# Notebook: a minibinder for a DUF3037 domain-containing protein

A tryptophan stands out at this site: a broad aromatic surface with an arginine beside it and a loop of alanine, proline and glycine just beyond. It belongs to the target, a DUF3037 domain-containing protein from the Terrabacteria group. Nearby helices add leucine, alanine and a second arginine, so a binder here meets both greasy and charged ground.

Target sequence: MPYEYAVIRIVPRVERGERVNAGVVLFCRGRRFVGVALGLEPHHRDVLRILDPGIDLDRVQARLEAMRAVAAGESTAGPLAALGPAERFRWLVAPGSTVIQPSAVHAGRCLDPTATLAALYRSLASSLDVPAPRDATVP

The binder was a 93-residue helical minibinder, and it served as the first parent.

Starting binder sequence: SLPELDRLTKNPSLMSPELRRKYEKAKEAFKEWVKASKKDPNAKEARERFFRILGEFTEEFLKNEPFESEEDRREAEIAVKYRMLNIFYDLFV

Here is the predicted structure of the unmutated complex.
Amino acid sequence: MPYEYAVIRIVPRVERGERVNAGVVLFCRGRRFVGVALGLEPHHRDVLRILDPGIDLDRVQARLEAMRAVAAGESTAGPLAALGPAERFRWLVAPGSTVIQPSAVHAGRCLDPTATLAALYRSLASSLDVPAPRDATVP
Amino acid sequence: SLPELDRLTKNPSLMSPELRRKYEKAKEAFKEWVKASKKDPNAKEARERFFRILGEFTEEFLKNEPFESEEDRREAEIAVKYRMLNIFYDLFV
Repeated sequence: MPYEYAVIRIVPRVERGERVNAGVVLFCRGRRFVGVALGLEPHHRDVLRILDPGIDLDRVQARLEAMRAVAAGESTAGPLAALGPAERFRWLVAPGSTVIQPSAVHAGRCLDPTATLAALYRSLASSLDVPAPRDATVP
Repeated sequence: SLPELDRLTKNPSLMSPELRRKYEKAKEAFKEWVKASKKDPNAKEARERFFRILGEFTEEFLKNEPFESEEDRREAEIAVKYRMLNIFYDLFV
């Protein structure tokens, strides 16, 4: 089944261009699936503090929680929760203006979008002290 | 043009009068959609009104942009619309 994904990156200072991978969002139209796997893990927080000692990590975490709620279609996300999966995905991957900036959208094929999302997160965003899984379905 | 969009939304006085009028109209429509969604999560009428008005803003913002293909134009429209949705979400939700 075709899927699309983007990496959720934290960019503490846009002018410096430094980016920390902290999540993945995945959309599979055929399954009406939109899902996220998001930080912040302790290592995300440590690296971000090194790159920008003044970063407001609580605000970053709150925005990531809003993204999780929208992906899940939860009413606490406000009006965006009522949008269809494709529209929720488009919002989640929309180019960010400052601190949270999704990557370009990439395409792939999978059998199980939930398993693919987890594998992409482990490969692209999870803690470096946990070996990334070898998964043939991840490009 | 997303950097230009960001610059203008941070200081709307820099927008042309017609663009600013459509921006303010879209902003008010979003706020009404948020309000309506508290009573009815679907809020279909407020949602559809917002997206129509957002489309008018997007068209005005892009009216002088040259595009090599219709696909490039559609992608730009999507990017502008969802960047604006993100901006409004951060302001009002």

On the target, the tryptophan is Trp91, its neighbor is Arg90, and the second arginine is Arg63. The binder's helix 4 covered most of this ground, while helices 2 and 3 reached Pro79, Leu80 and Leu83. Structures and outcomes alike were computed; nothing here was measured. Each round tested its swaps on the parent, the best design so far.

## Asp6→Glu + Tyr89→Glu

Asp6, on binder helix 1, made only marginal contact with target Ser97. Tyr89, on helix 4, lay against Ala66, Leu80 and Trp91.

Given Asp6→Glu + Tyr89→Glu, the binder was predicted to bind the target far worse. The parent stayed. Glu89 kept only Leu80, and Glu6 had no steady partner. A likely reason is that a charged side chain at 89 suited this largely nonpolar patch poorly.

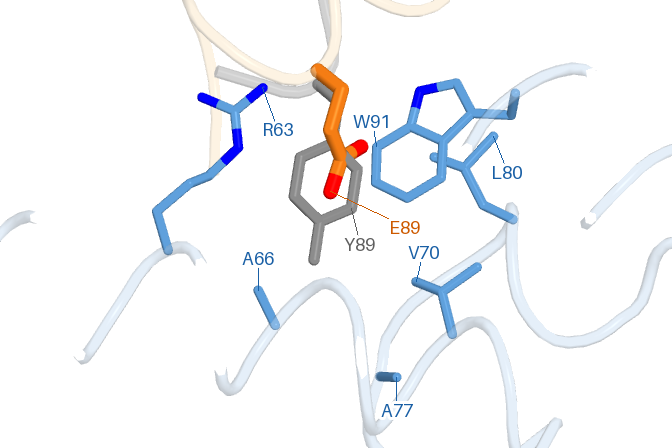
Close-up of Tyr89→Glu, with the old side chain in gray, the new one in orange and target residues, including Ala66, Leu80 and Trp91, in blue. The close-ups each come from a single predicted structure, whose polar contacts are dashed; the text counts only contacts that most of the models share.

## Tyr82→Asp + Arg83→Met

These neighbors sit on helix 4. Tyr82 rested on the target's Arg90 and Trp91; the Arg83 side chain hydrogen-bonded to the backbone of Pro95 and touched Ser97.

The thing to know about Tyr82→Asp + Arg83→Met is that it was predicted to weaken the interaction severely, so the parent was kept. The model found no reliable placement for the binder, leaving no new contacts to interpret. Loss of the aromatic ring at 82 may have contributed, but the pair cannot be separated.

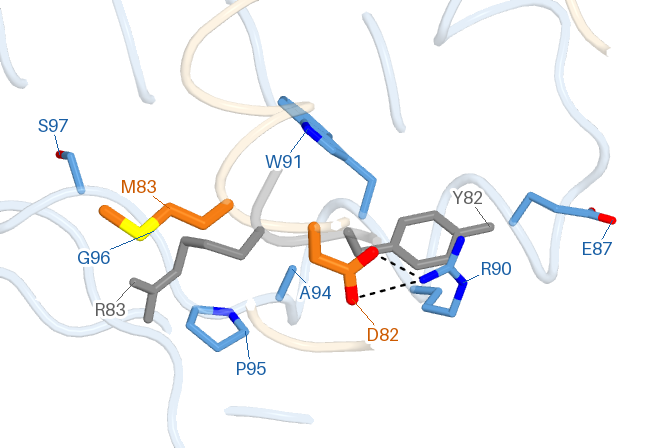
Close-up of Tyr82→Asp and Arg83→Met, with target residues Arg90, Trp91, Pro95 and Ser97 among those drawn.

## Arg47→Lys + Leu85→Met

Arg47, on helix 3, lay along target Leu83. Leu85, on helix 4, sat against Leu80 and Trp91.

The Arg47→Lys + Leu85→Met form was modelled to grip the target about as tightly, and the parent was retained. Lys47 kept a light touch on Leu83, while Met85 brushed Leu80, Leu83 and Trp91. Both swaps preserved general character, positive at 47 and nonpolar at 85, which probably explains the small effect.

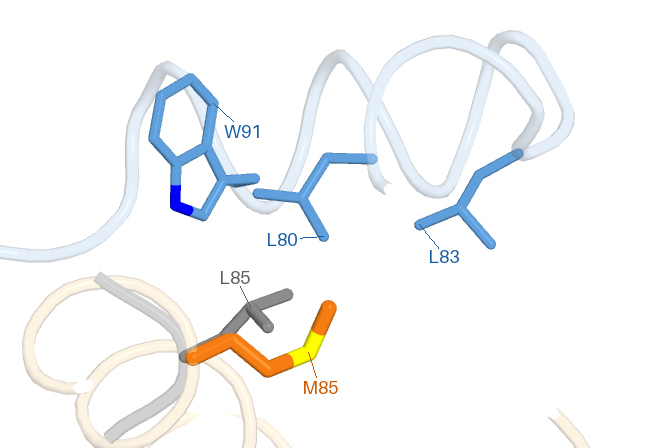
Close-up of Leu85→Met, with target residues Leu80, Leu83 and Trp91.

## Ile78→Arg + Arg83→Leu

Ile78, on helix 4, grazed the target's Arg90. Arg83 held the backbone of Pro95 through its side chain and touched Ser97.

Given Ile78→Arg + Arg83→Leu, the binder was predicted to bind the target about equally well; the parent remained in place. Arg78 found no steady partner and Leu83 only skimmed Pro95. Elsewhere, binder Lys81 gained a salt bridge with target Glu87, while Leu85 lost Trp91. The new charge pair may have offset some of the losses.

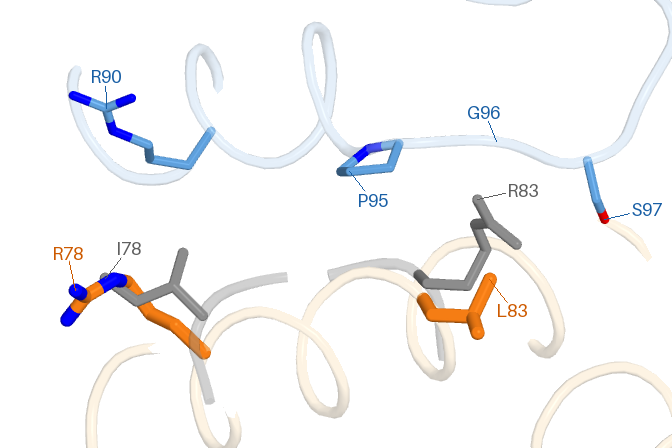
Close-up of Arg83→Leu and Ile78→Arg, with target residues Arg90, Pro95, Gly96 and Ser97.

## Phe51→Leu + Ile78→Leu

Phe51, on helix 3, lay against target Leu83. Ile78 again had its faint contact with Arg90.

The thing to know about Phe51→Leu + Ile78→Leu is that it was predicted to weaken the interaction, and the parent stood. Neither new leucine kept a steady contact. Leu85 also lost Trp91, though Asp6 gained a hydrogen bond to Ser97. The smaller, non-aromatic side chain at 51 may have left Leu83 less well covered.

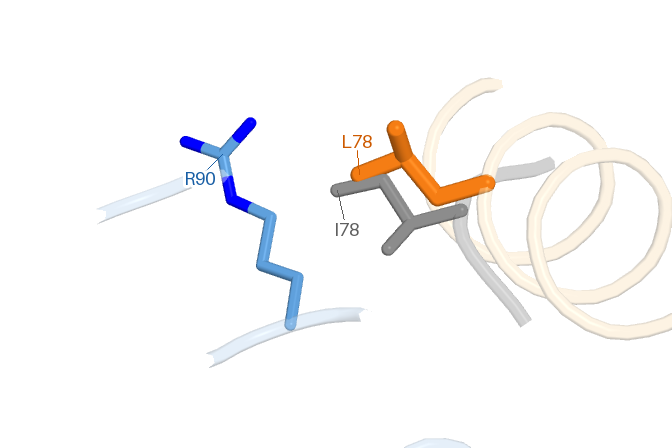
Close-up of Ile78→Leu, with target residue Arg90.

## Tyr82→Trp + Asp90→Glu

Tyr82 covered Arg90 and Trp91 on the target. Asp90, also on helix 4, formed a salt bridge with Arg63.

The Tyr82→Trp + Asp90→Glu form was modelled to grip the target less tightly, so the parent carried on. Yet Trp82 touched Leu83, Glu87, Arg90 and Trp91, and Glu90 kept the salt bridge. Binder Trp33 lost Leu80; perhaps the bulkier ring disturbed the fit, but the contacts do not settle it.

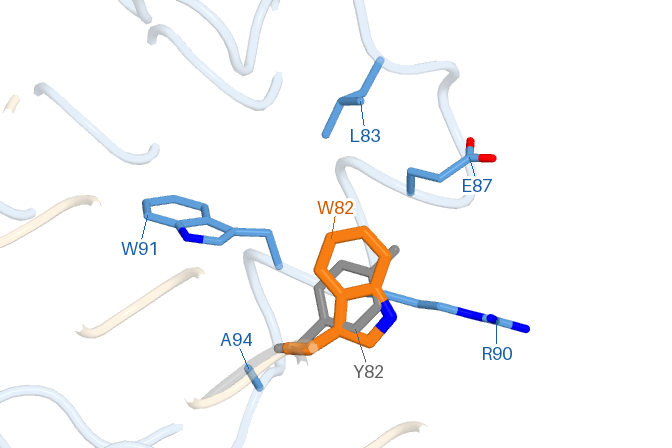
Close-up of Tyr82→Trp, with target residues Leu83, Glu87, Arg90 and Trp91 among those drawn.

## Phe51→Val + Tyr89→Phe

Phe51 sat on target Leu83, and Tyr89 on Ala66, Leu80 and Trp91.

Given Phe51→Val + Tyr89→Phe, the binder was predicted to bind the target worse. The parent was unchanged. Val51 lost its steady contact, whereas Phe89 kept all three of the old partners and added Arg63 and Val70. Those extra contacts did not rescue the pair. The smaller side chain at 51 is one plausible cause; the missing tyrosine hydroxyl at 89 is another.

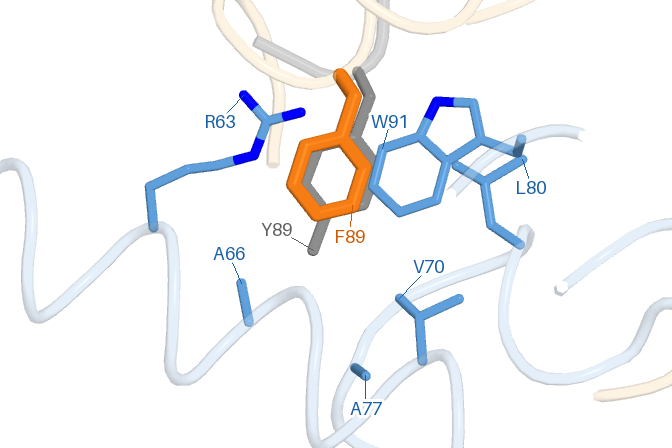
Close-up of Tyr89→Phe, with target residues Arg63, Ala66, Val70, Leu80 and Trp91 among those drawn.

## Ser37→Pro + Leu85→Gly

Ser37, on helix 2, touched target Pro79. Leu85 sat against Leu80 and Trp91.

The thing to know about Ser37→Pro + Leu85→Gly is that it was predicted to weaken the interaction drastically; the parent was left as it was. No dependable binding arrangement emerged. Proline and glycine both tend to destabilize helices, and glycine also removes leucine's nonpolar side chain, so either swap could have done the damage.

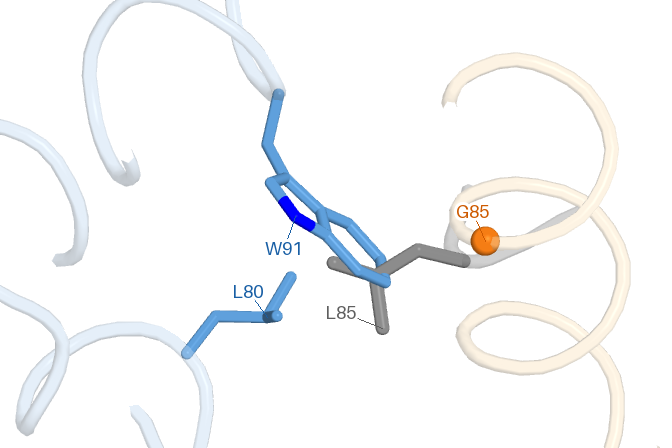
Close-up of Leu85→Gly, with target residues Leu80 and Trp91.

## Asn86→Asp + Tyr89→Glu

Asn86, on helix 4, hydrogen-bonded to the target's Arg63. Tyr89 lay on Ala66, Leu80 and Trp91.

The Asn86→Asp + Tyr89→Glu form was modelled to grip the target far less tightly, and the parent held. Asp86 formed a salt bridge with Arg63, but Asp90 lost its own, Leu85 lost Trp91, and Glu89 kept only Leu80. Glutamate at 89 again appeared in a severe drop, with a different partner, which strengthens the suspicion that charge there is unwelcome.

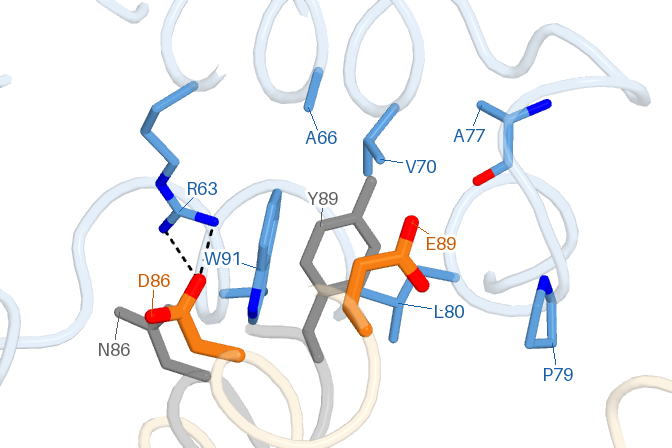
Close-up of Tyr89→Glu and Asn86→Asp, with target residues Arg63, Ala66, Leu80 and Trp91 among those drawn.

## Arg47→Glu + Arg83→Asn

Arg47 lay along target Leu83. Arg83 hydrogen-bonded through its side chain to the backbone of Pro95 and touched Ser97.

Given Arg47→Glu + Arg83→Asn, the binder was predicted to bind the target worse, so the parent remained. Glu47 still met Leu83, and Asn83 kept the hydrogen bond to Pro95's backbone, losing only Ser97. These contacts do not account for the drop.

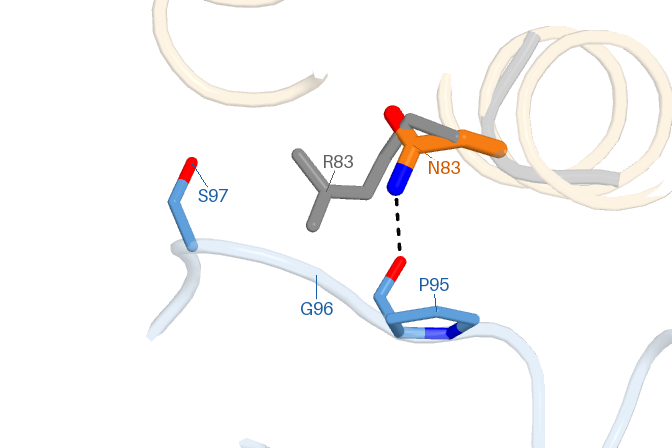
Close-up of Arg83→Asn, with target residues Pro95, Gly96 and Ser97.

## Val34→Ile + Tyr82→Leu

Val34, on helix 2, rested on target Pro79. Tyr82 covered Arg90 and Trp91.

The thing to know about Val34→Ile + Tyr82→Leu is that it was predicted to weaken the interaction severely. The parent was not replaced. Once more the model gave no trustworthy placement. Leucine is nonpolar but lacks tyrosine's ring and hydroxyl, a possible reason for the loss, though Ile34 may share the blame.

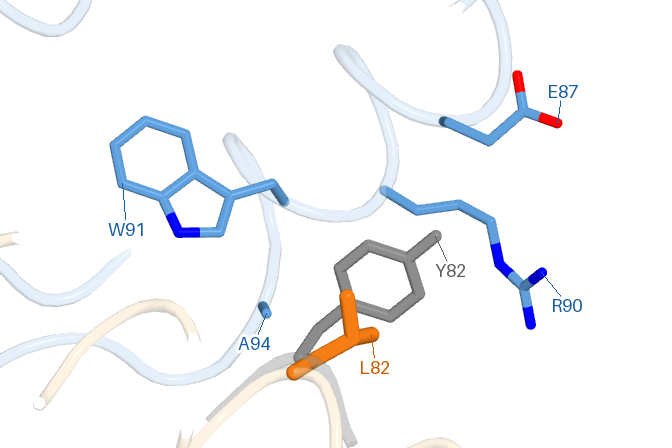
Close-up of Tyr82→Leu, with target residues Glu87, Arg90, Trp91 and Ala94.

## Leu2→Thr + Trp33→Met

Leu2, on helix 1, touched target Pro95. Trp33, on helix 2, spanned Pro79, Leu80 and Leu83.

The Leu2→Thr + Trp33→Met form was modelled to grip the target about as tightly; the parent kept its place. Thr2 still met Pro95, while Met33 kept Pro79 alone. Methionine's nonpolar character may have preserved enough of the contact at 33.

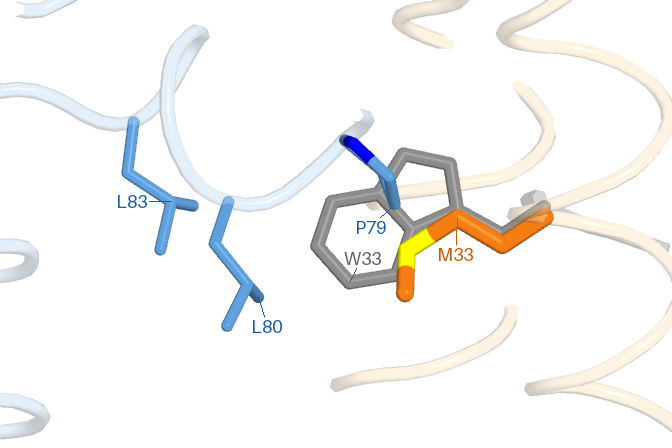
Close-up of Trp33→Met, with target residues Pro79, Leu80 and Leu83.

## Ser13→Glu + Asn86→His

Ser13, in a binder loop, had no steady target contact. Asn86 hydrogen-bonded to the target's Arg63.

Given Ser13→Glu + Asn86→His, the binder was predicted to bind the target better, and this version became the parent. Glu13 still touched nothing steadily. His86 kept the Arg63 hydrogen bond, added one to the backbone of Trp91 and lay against that residue. Its aromatic, polar ring plausibly suited both roles, though the pair was never split.

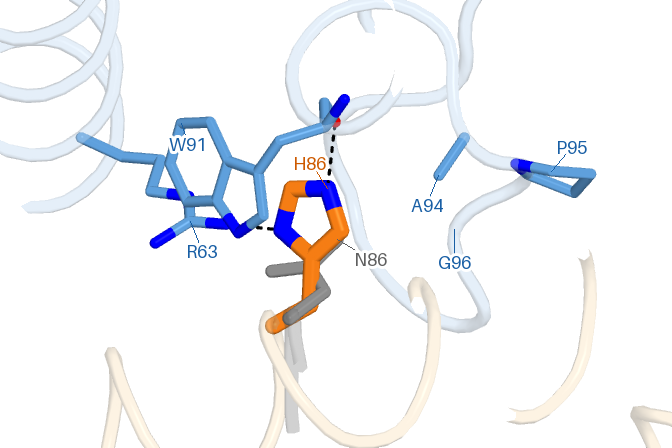
Close-up of Asn86→His, with target residues Arg63, Trp91, Ala94, Pro95 and Gly96.

## Asp6→Ser + Arg83→Val

In the new parent, Asp6 hydrogen-bonded to target Ser97, and Arg83 lay against Gly96.

The thing to know about Asp6→Ser + Arg83→Val is that it was predicted to leave the interaction about as strong, so the parent was kept. Ser6 only grazed Ser97 and Val83 only grazed Pro95; Tyr89 also lost Ala66. These losses carried little predicted cost, perhaps because they lay at weaker points of the interface.

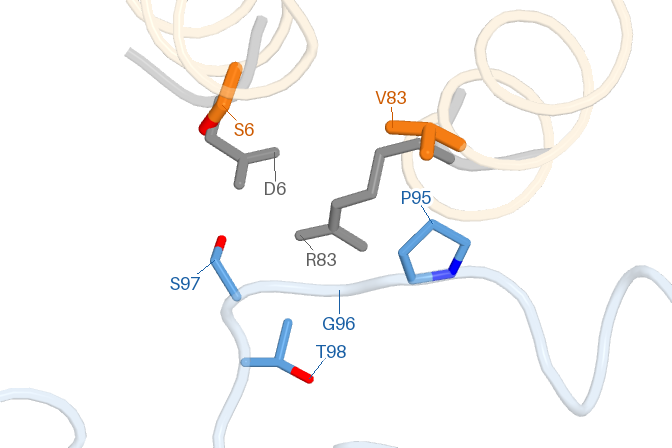
Close-up of Arg83→Val and Asp6→Ser, with target residues Pro95, Gly96, Ser97 and Thr98.

## Val34→Thr + Ile78→Glu

Val34 rested on target Pro79, and Ile78 now lay against Arg90.

The Val34→Thr + Ile78→Glu form was modelled to grip the target more tightly, and it took over as the parent. Thr34 kept Pro79, and binder Phe30 joined it there. Glu78 had only slight contact with Arg90, while His86 lost its hydrogen bond to Arg63. Opposite charges at 78 and Arg90 may have helped, but the gain belongs to the pair.

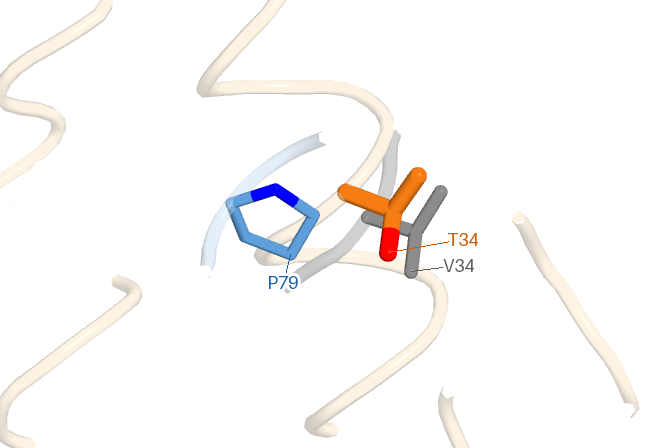
Close-up of Val34→Thr, with target residue Pro79.

## Phe30→Val + Leu85→His

Phe30, on helix 2, lay against target Pro79. Leu85 sat on Trp91.

Given Phe30→Val + Leu85→His, the binder was predicted to bind the target far worse. The parent survived. Val30 lost Pro79, while His85 touched Leu80 and Trp91 and Arg83 gained Pro95. Contact count was therefore no guide here; smaller bulk at 30 or added polarity at 85 may have hurt.

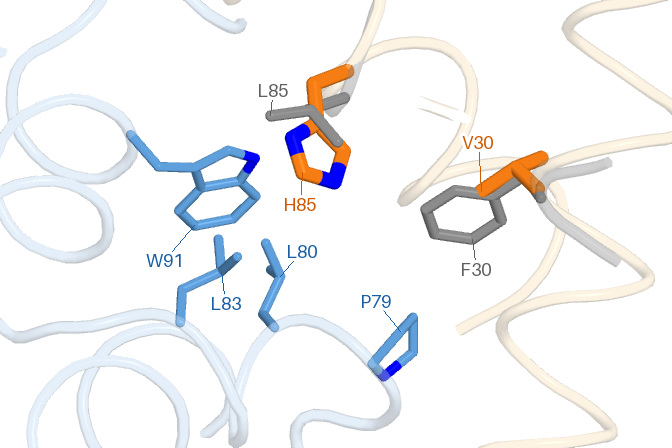
Close-up of Leu85→His and Phe30→Val, with target residues Pro79, Leu80, Leu83 and Trp91.

## The design left standing

The overall best was the parent carrying Ser13→Glu, Asn86→His, Val34→Thr and Ile78→Glu. It was predicted to bind far better than the starting binder, with a confidently modelled interface.

Final binder sequence: SLPELDRLTKNPELMSPELRRKYEKAKEAFKEWTKASKKDPNAKEARERFFRILGEFTEEFLKNEPFESEEDRREAEEAVKYRMLHIFYDLFV

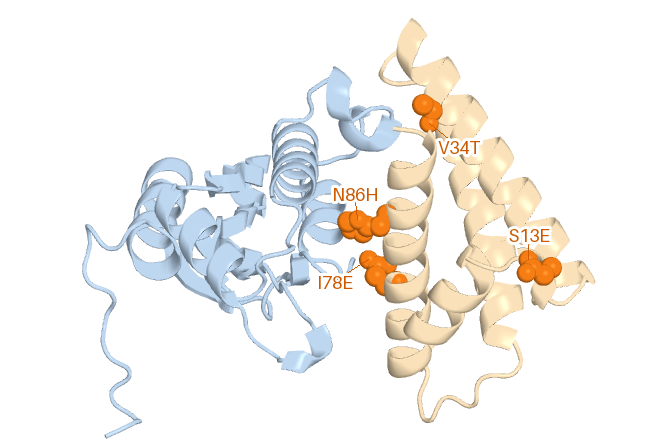
The whole final complex, with the target in pale blue, the binder in pale orange and the side chains that differ from the start as orange spheres.

## What this target wants from a binder

The predictions favor a helix 4 that covers Trp91 and its surroundings. Tyrosine looks best at 89: glutamate appeared in two severe losses, and phenylalanine in a milder one. Tyrosine also looks best at 82, where aspartate, leucine and tryptophan all came with losses. At 85, a nonpolar side chain such as leucine or methionine is favored over glycine or histidine. Histidine at 86 is promising beside Trp91, and an acid at 90 can pair with Arg63.

Around Pro79 and Leu83, the predictions favor keeping phenylalanine at 30 and 51. Threonine at 34 was compatible with a gain, and position 33 tolerated methionine. Position 83 appears flexible, since leucine and valine came with little change. Glutamate at 78 is worth keeping near Arg90.

What to avoid, on these predictions, is charge at 89, loss of the ring at 82, and helix-breaking residues in the contacting helices. Because every round paired two swaps, these remain leads rather than isolated effects, and whether any of these designs really binds is unknown.